# Substitutions in an antibody Fv against a Rieske domain-containing protein

Target, a Rieske domain-containing protein: MKKITDVKDLKRGASINFEHEGKSYILVKTNNGRIVAYNSVCPHEGGEIVWDGALNKLLCECHLSIFNVDDGSVYKFSSVFDKMDNLTGLKLKIDDNQDIFLI

Starting Fv, numbered sequentially along each chain: VH: EVQLQESGPGLAKPSQTLSLTCSVTGSSVSTQRANWIRKFPGNKLEYMGYISSNGKTYYNPSLKSQISITRDTSKNHYYLQLNSVTTEDTATYYCARRVNNLFFGKVWGTGTTVTVSS VL: DIVLTQSPASLPVSLGQRATISCRASKSIDSYLYHSLHWYQQKPGQPPKPLIYLASIPASGVPARFSGSGSGTDFTLNIHPVEEEDAATYYCQHQASGIYTFGGGTKLEIK

Computed backbone of the complex, before any changes:
């Protein structure tokens, strides 16, 4: 298990970028207090995925594809693509010390 | 707090290579995408390109044969190189980064003005 | 590729009045709910500052007197009531396929 961060350092509506095994990820504490993580690389053309707490959405900076934060499902994607895959969620564990681990 | 500051030669001659630096404090150059934008005399803005947090670059097609965007993680700098400049490259050059946790919130440097003339 | 045409290029306005700035795209922008059309404010001697994104969503800290609207090819920025500090150049911006396009700018001047 890889420790990512402490829960006390991650406030509601905040995100942290981290790397694991050479790949980039984003950890989000949603506005409802849920903790989720996804690959921070857009499924199409490798654009960067960023969090916007005002929209409660994840967005690709390159083509403005938009994903639901709770499950990574596609909300909207650019019309230049025929289809868009969902973001892949990561499994997390929060231990008794409020540390967040990647399983 | 993240701060950005551009620096460059101020003056260049046609056909030279323009080299600009963006110095970053308060955050690593490897944590967020960085963008280069320039403002021409007459206030027209042009997006030049970006370097992503993992080092991938994207260039405006109009500049692709001239432009290079790089970074140095040990010095915490971004770099812009523009080859074979002409007087039409006279502009104020900005670097800009996303503010963490905000899609549209960007911090910009104060800009560095370059005049290209004989 | 999309060209953004702003009008007017210069906009003199009295304090307390409404300023309306137009941005027209050469092709229709967007899917239905979120429009890839953004607004920046640039005051003299300062870098551009984010103002409105996705056509209508105010950036953090933007006063309520700024609002954006529009869809398709026609977008507007409204400032009401205009205050002294609003004297600036305003730009619209679009992004698609890794390319960002700016409008030509609108200089707002206080009479």
């Amino acid at each position: 298990m890889k420790k990512i961060t402490d829960v006390k350092d991650l406030k509601r509506g905040a995100s942290i970028n981290f790397e694991h095994e050479g790949k980039s990820y984003i950890l989000v504490k949603t506005n409802n207090g849920r903790i989720v993580a996804y690959n921070s690389v857009c499924p199409h053309e490798g654009g960067e995925i960023v969090w916007d707490g005002a929209l409660n959405k994840l967005l690709c900076e390159c083509h403005l594809s938009i994903f639901n934060v709770d499950d990574g499902s596609v909300y909207k994607f650019s019309s230049v693509f025929d289809k868009m895959d969902n973001l892949t969620g990561l499994k997390l564990k929060i231990d008794d010390n409020q540390d967040i681990f990647l399983i | 707090e993240v701060q950005l500051q551009e620096s460059g030669p101020g003056l260049a001659k046609p056909s030279q290579t323009l080299s600009l630096t963006c110095s970053v404090t308060g955050s690593s150059v490897s944590t967020q995408r960085a963008n280069w934008i320039r403002k021409f005399p007459g206030n027209k803005l042009e997006y030049m390109g970006y370097i992503s947090s993992n080092g991938k670059t994207y260039y405006n097609p109009s500049l692709k044969s001239q432009i290079s965007i790089t970074r140095d993680t040990s010095k915490n700098h971004y770099y812009l190189q523009l080859n074979s400049v002409t007087t039409e490259d006279t502009a104020t050059y900005y670097c800009a980064r996303r503010v963490n946790n905000l899609f549209f919130g960007k911090v910009w440097g104060t800009g560095t003005t370059v005049t290209v003339s004989s | 590729d999309i060209v953004l045409t702003q009008s007017p290029a210069s906009l003199p306005v009295s304090l307390g009045q409404r300023a309306t700035i137009s941005c027209r795209a050469s092709k229709s922008i967007d899917s239905y709910l979120y429009h890839s059309l953004h607004w920046y404010q640039q005051k003299p001697g300062q870098p551009p500052k984010p103002l409105i994104y996705l056509a209508s969503i105010p950036a953090s800290g933007v006063p309520a007197r700024f609002s954006g609207s529009g869809s398709g090819t026609d977008f507007t920025l409204n400032i009401h009531p205009v205050e002294e500090e609003d004297a600036a150049t305003y730009y619209c911006q679009h992004q698609a396929s890794g390319i960002y396009t700016f409008g030509g700018g609108t200089k707002l001047e206080i009479k």

The structures and binding effects described here are computed rather than measured, and may be mistaken.

1. Q: What does VL Y34W/G98S, in CDR-L1 and CDR-L3, do to the starting design? A: It is predicted to be neutral. Tryptophan lies against target L55 and I66 just as tyrosine does, and serine, like glycine, only grazes target C62. Elsewhere, VH F103 gains contact with target C60, while VL Y53, L54 and I57 lose contacts. The starting sequence remains the working design, the best so far, from which each variant is made and against which it is judged.

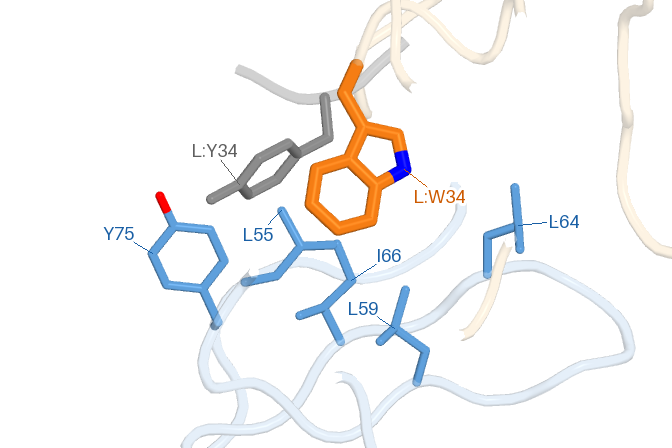
VL Y34W near target L55 and I66, with the old side chain in gray, the new one in orange and target residues in blue. In every panel, a dashed line is a polar contact in that particular model; the text follows the consensus of the predictions, so the two can differ.

2. Q: How does VL S97N, in CDR-L3, fare? A: The modelled interaction stays about as strong, and the substitution is not kept. Serine brushes target C62 and H63, and asparagine adds only a glancing contact with target E61. The Fv shifts on the target, and VL Y53 loses its hydrogen bond to target D52.

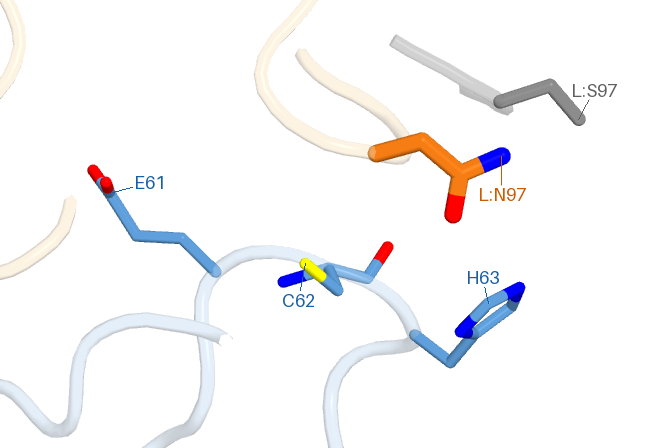
VL S97N near target E61, C62 and H63, with the old binder laid onto the new pose.

3. Q: What follows from VH R98L in CDR-H3 with VL Y34R in CDR-L1? A: The pair is predicted to impair binding severely. In the working design, VH R98 rests on target V50 and forms a salt bridge with target E61, while VL Y34 covers target L55 and I66. Leucine cannot pair with an acid, and the new arginine would bring charge to a nonpolar patch. Either could matter, but the variant has no reliable pose to inspect.

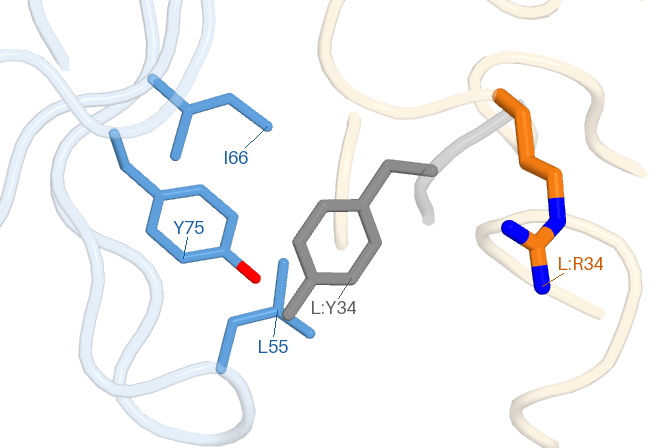
VL Y34R near target L55, I66 and Y75, with the variant laid onto the earlier pose.

4. Q: What about VH S53I in CDR-H2 with VL S97K in CDR-L3? A: This variant is predicted to be neutral. Both serines only skim the target. Isoleucine now sits against target N17, and lysine meets target C62, with a hydrogen bond between their backbones. These added contacts bring no net predicted benefit, so neither substitution is kept.

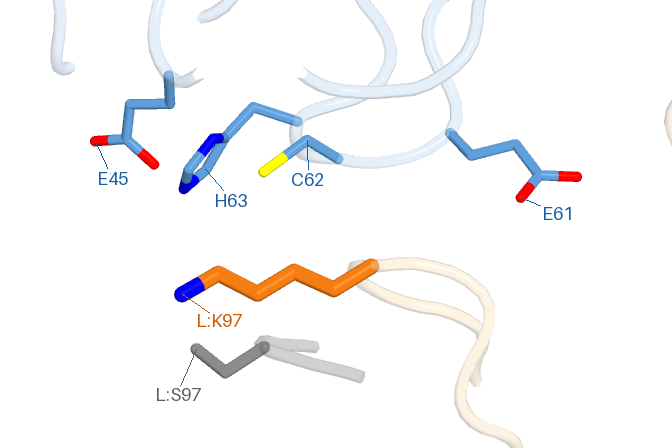
VL S97K near target E61, C62 and H63, with the old binder laid onto the new pose.

5. Q: What is the effect of VH R98F/N101K, both in CDR-H3? A: It is predicted to be strongly deleterious, and the Fv cannot be placed with confidence. Phenylalanine lacks the charge that pairs VH R98 with target E61. Lysine replaces a short amide that fits against target A14 and hydrogen-bonds to target S15, including its backbone. The two effects cannot be separated here.

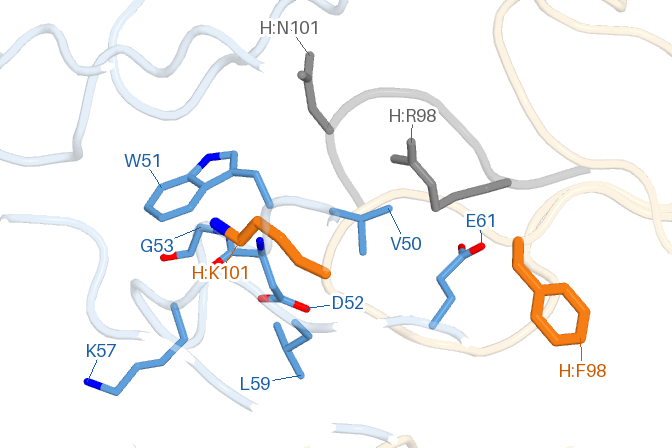
VH R98F/N101K near target V50, W51, D52 and E61, with the variant laid onto the earlier pose.

6. Q: How does binding respond to VH S53G/F103T, in CDR-H2 and CDR-H3? A: The modelled interaction gets much weaker, and no dependable pose emerges. VH S53 hardly reaches target E48, whereas the VH F103 ring nestles among target V50, D52, L59, E61 and L64. A small, polar threonine probably cannot fill that space, although the glycine may also contribute.

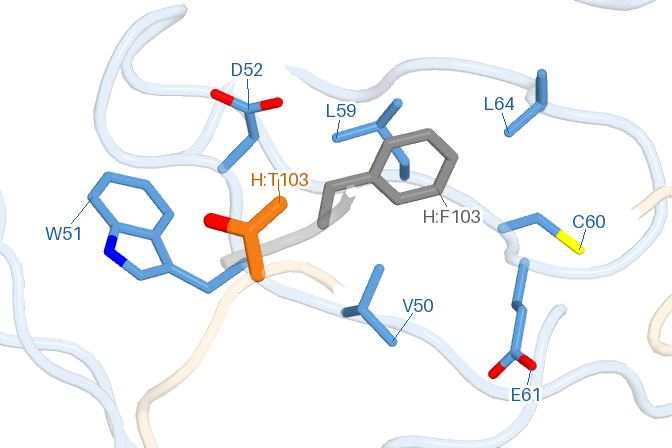
VH F103T among target V50, D52, L59, E61 and L64.

7. Q: What does VH R98P do alone? A: It is predicted to impair binding greatly, leaving the pose uncertain. Proline has neither the reach of arginine across target V50 nor its charge for target E61. It also restricts the backbone, so an altered CDR-H3 shape may be part of the cause.

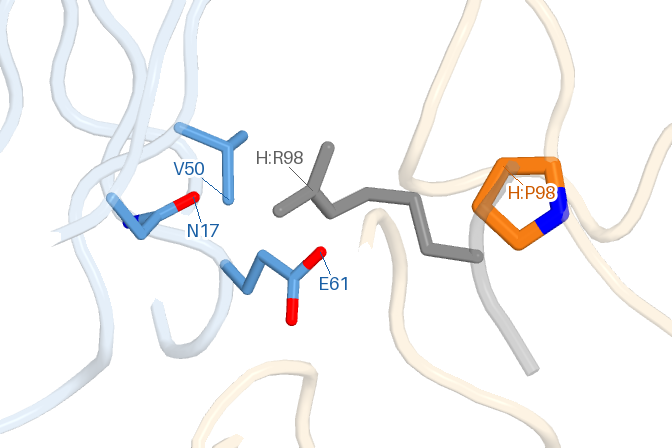
VH R98P near target N17, V50 and E61.

8. Q: What happens with VL G98F, in CDR-L3? A: Predicted binding is about unchanged, and the variant is set aside. Where glycine just brushes target C62, the ring lies against target G47 and C62, and VL D30 gains a hydrogen bond to target S79. Meanwhile, target E61 loses its packing with VH R33 and its salt bridge with VH R98. The gains and losses may cancel.

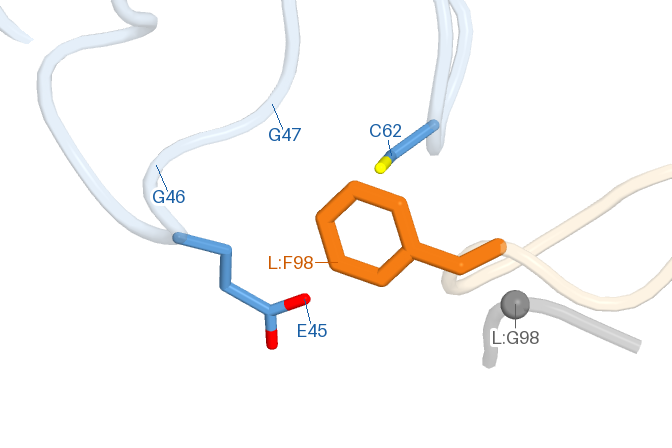
VL G98F near target G47 and C62, with the old binder laid onto the new pose.

9. Q: How does VH L102S, in CDR-H3, fare? A: It is predicted to improve binding and becomes the working design. Leucine scarcely meets target W51, and serine only skims target W51 and D52, so direct contacts do not explain the gain. Its neighbours do change: VH F103 now reaches target C60, and VH F104 reaches target L64. VL L54 moves from target L64 to L55, while VL Y53 and I57 lose contacts. The smaller residue may let the loop settle differently.

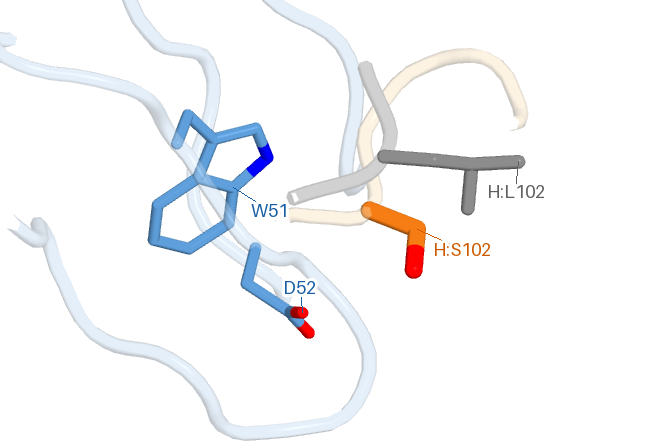
VH L102S beside target W51 and D52.

10. Q: What follows from VH S53R in CDR-H2 with VL S36G in CDR-L1? A: The modelled interaction gets stronger, and both substitutions are carried forward. VH S53 has no stable contact at this stage, but arginine extends along target N17 and E48 and forms salt bridges with target E19 and E48. VL position 36 only grazes target L64 before and after. A positive charge beside these acids is the likelier explanation, though neither substitution is tested alone.

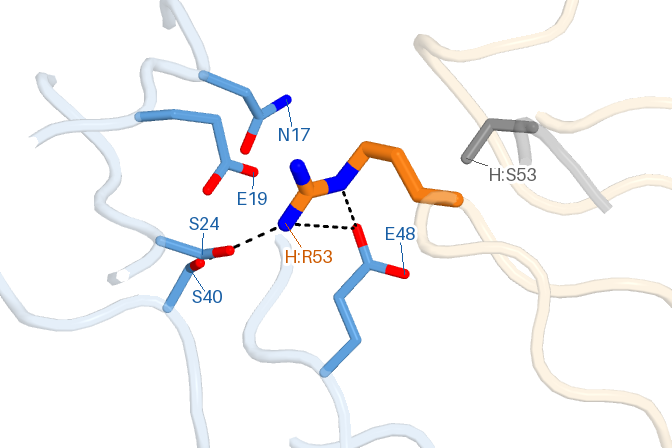
VH S53R near target N17, E19 and E48.

11. Q: What is the effect of VH R98I? A: It is predicted to be deleterious. Isoleucine keeps the contact with target V50 but cannot form the salt bridge to target E61. A new salt bridge from VH R33 to target E48 and a hydrogen bond from VH R53 to the backbone of target I49 do not compensate. Nonpolar contact alone seems insufficient here, and arginine stays.

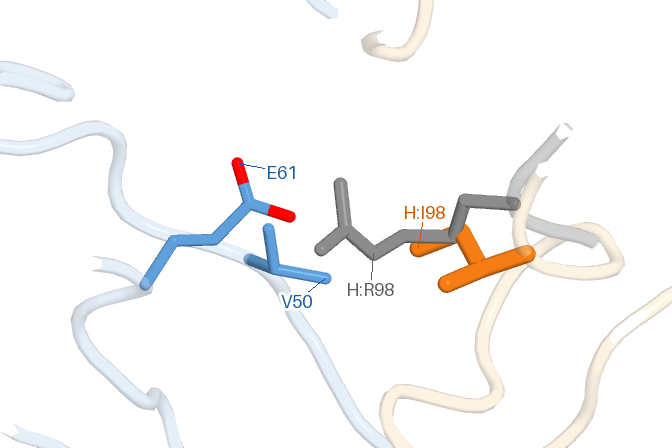
VH R98I beside target V50 and E61.

12. Q: What about VH N54R in CDR-H2 with VL G98R in CDR-L3? A: The pair is predicted to be neutral and is not adopted. VH position 54 goes from no stable contact to brushing target S24, and VL R98 rests more fully on target C62 than glycine does. Neither arginine forms a salt bridge, which suggests that simply adding positive charge is not enough.

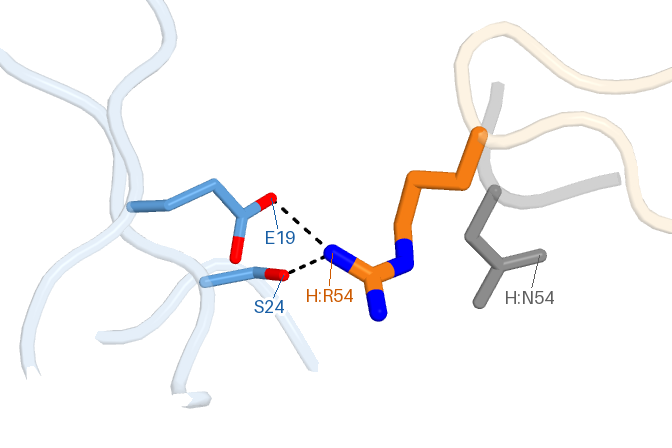
VH N54R near target E19 and S24.

13. Q: What does VH F103L do alone? A: The modelled interaction becomes far weaker, with no trustworthy pose. In the working design, phenylalanine contacts target V50, D52, L59, C60, E61 and L64, and its backbone hydrogen-bonds to target D52. Leucine is also hydrophobic, so the site appears to need the size and flat shape of the ring.

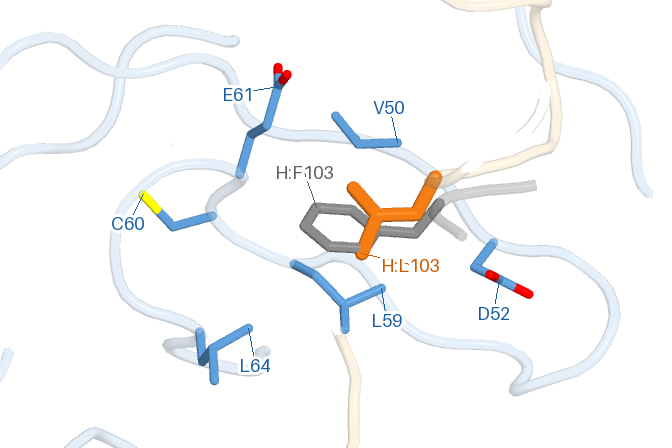
VH F103L among target V50, D52, L59, C60, E61 and L64.

14. Q: How does binding respond to VL I29L/G98R, in CDR-L1 and CDR-L3? A: The pair is predicted to be beneficial and joins the working design. VL position 29 has no persistent target contact with either side chain, and VL R98 has none where glycine grazed target C62. Nearby, VL L33 gains contact with target I66. An adjustment of CDR-L1 is plausible, but the contacts do not show which substitution is responsible.

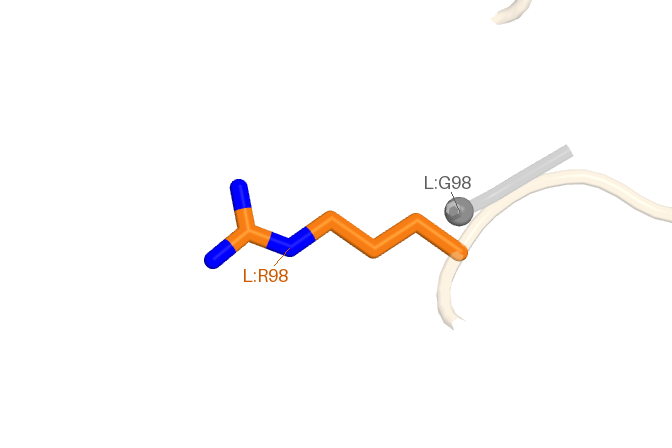
VL G98R, with the old binder laid onto the new pose and no target residue close enough to draw.

15. Q: What happens with VH R98K and VL Y34T together? A: They are predicted to impair binding severely. Lysine still lies on target V50 but, despite its charge, loses the salt bridge to target E61. VL Y34 has no stable contact by now, while threonine meets target L64. Arginine's longer reach and forked charged group may be what the bridge requires, though the VL substitution could share the blame.

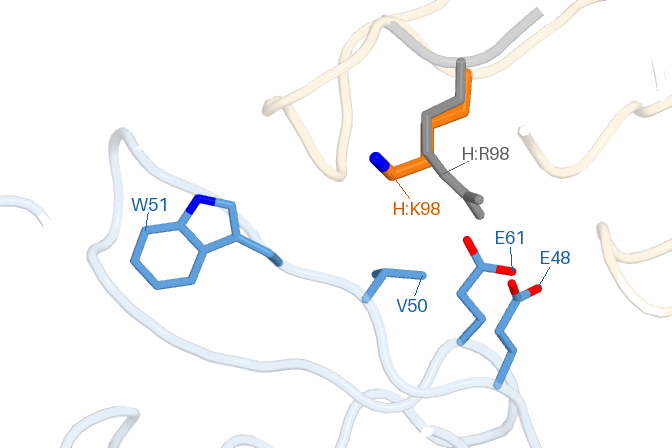
VH R98K near target E48, V50, W51 and E61.

16. Q: What follows from VH N101K in CDR-H3 with VL D30I in CDR-L1? A: The modelled interaction gets much weaker. Asparagine fits against target A14 and W51, hydrogen-bonds to target S15, and shares a backbone hydrogen bond with target G53. Lysine gives all of this up and merely skims target D52 and G53. VH R53 also loses its salt bridge to target E48, and new contacts elsewhere do not make up the loss. VL position 30 stays off the target, making lysine the likelier, though unproven, cause.

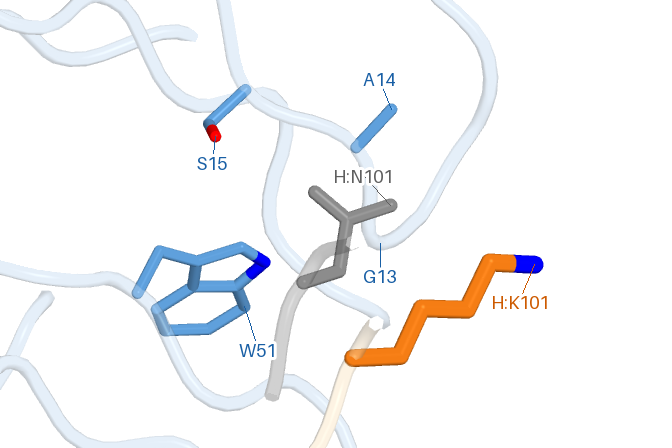
VH N101K near target G13, A14, S15 and W51.

17. Q: How does VH N54R/F103Y, in CDR-H2 and CDR-H3, fare? A: It is predicted to be deleterious. Tyrosine keeps most of the ring's contacts and adds a hydrogen bond to the backbone of target E61, but no longer rests on target C60. VH position 54, previously free, only brushes target E19 and S24. Since VH N54R appears in the neutral variant 12, the hydroxyl may be a poor fit, but this pair does not isolate it.

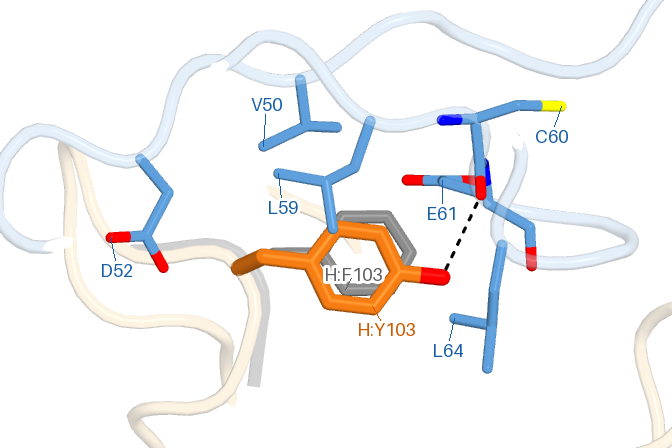
VH F103Y among target V50, D52, L59, C60, E61 and L64.

18. Q: What does VL S97N do in the present working design? A: It is predicted to impair binding and is not kept. Serine lightly touches target E61 and C62, while asparagine lies against target H63 and makes a backbone hydrogen bond with target C62. Further hydrogen bonds appear elsewhere, but VH F103 loses target C60. These contacts do not clearly explain the result. The same substitution is neutral in variant 2, so its effect seems to depend on the surrounding sequence.

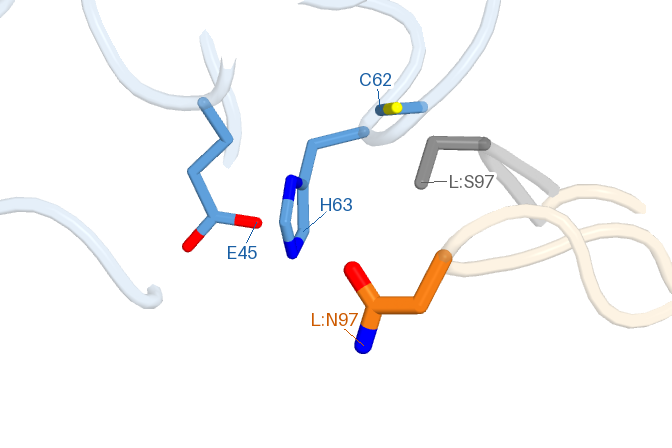
VL S97N near target E45, C62 and H63, with the old binder laid onto the new pose.

The best design overall is variant 14, which carries VH S53R/L102S and VL I29L/S36G/G98R. It is predicted to bind far better than the starting Fv, with moderate confidence in the modelled interface.

Its sequence: VH: EVQLQESGPGLAKPSQTLSLTCSVTGSSVSTQRANWIRKFPGNKLEYMGYISRNGKTYYNPSLKSQISITRDTSKNHYYLQLNSVTTEDTATYYCARRVNNSFFGKVWGTGTTVTVSS VL: DIVLTQSPASLPVSLGQRATISCRASKSLDSYLYHGLHWYQQKPGQPPKPLIYLASIPASGVPARFSGSGSGTDFTLNIHPVEEEDAATYYCQHQASRIYTFGGGTKLEIK

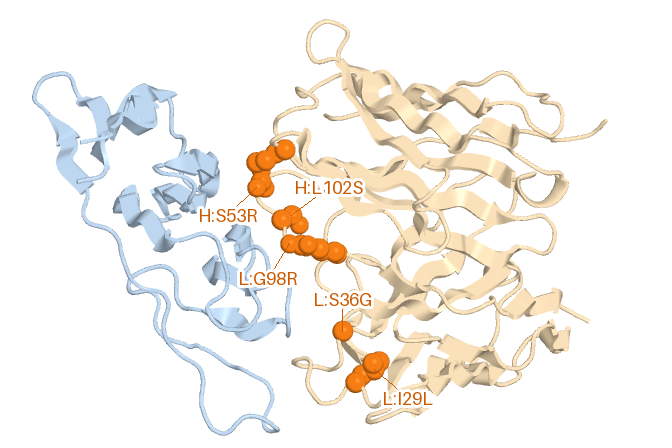
The final complex, with the target in pale blue, the binder in pale orange and side chains that differ from the start as orange spheres.

For this target, the predictions favor an interface carried mainly by CDR-H3. They favor phenylalanine at VH 103, set among target V50, L59, C60 and L64, and arginine at VH 98, lying over target V50 and joining VH R33 in pairing with target E61. At VH 101 they favor keeping asparagine, whose short amide suits hydrogen bonding at target S15, although lysine is the only alternative tried, and never alone.

Around that core, the predictions favor a small serine over leucine at VH 102. Arginine at VH 53, which engages target N17 and E48 in the final model, is favored together with VL S36G, and VL I29L/G98R is likewise supported only as a pair. Nonpolar side chains complete the interface, with VH F104 on target L59 and VL L33 on target L64, I66 and K76.

The predictions argue against replacing VH R98, N101 or F103: every variant that does so has weaker computed binding, even with close relatives such as lysine for arginine or tyrosine for phenylalanine. They also give little reason to enlarge VL 97 or 98 just to reach target C62 and H63, where closer contact comes with no predicted gain.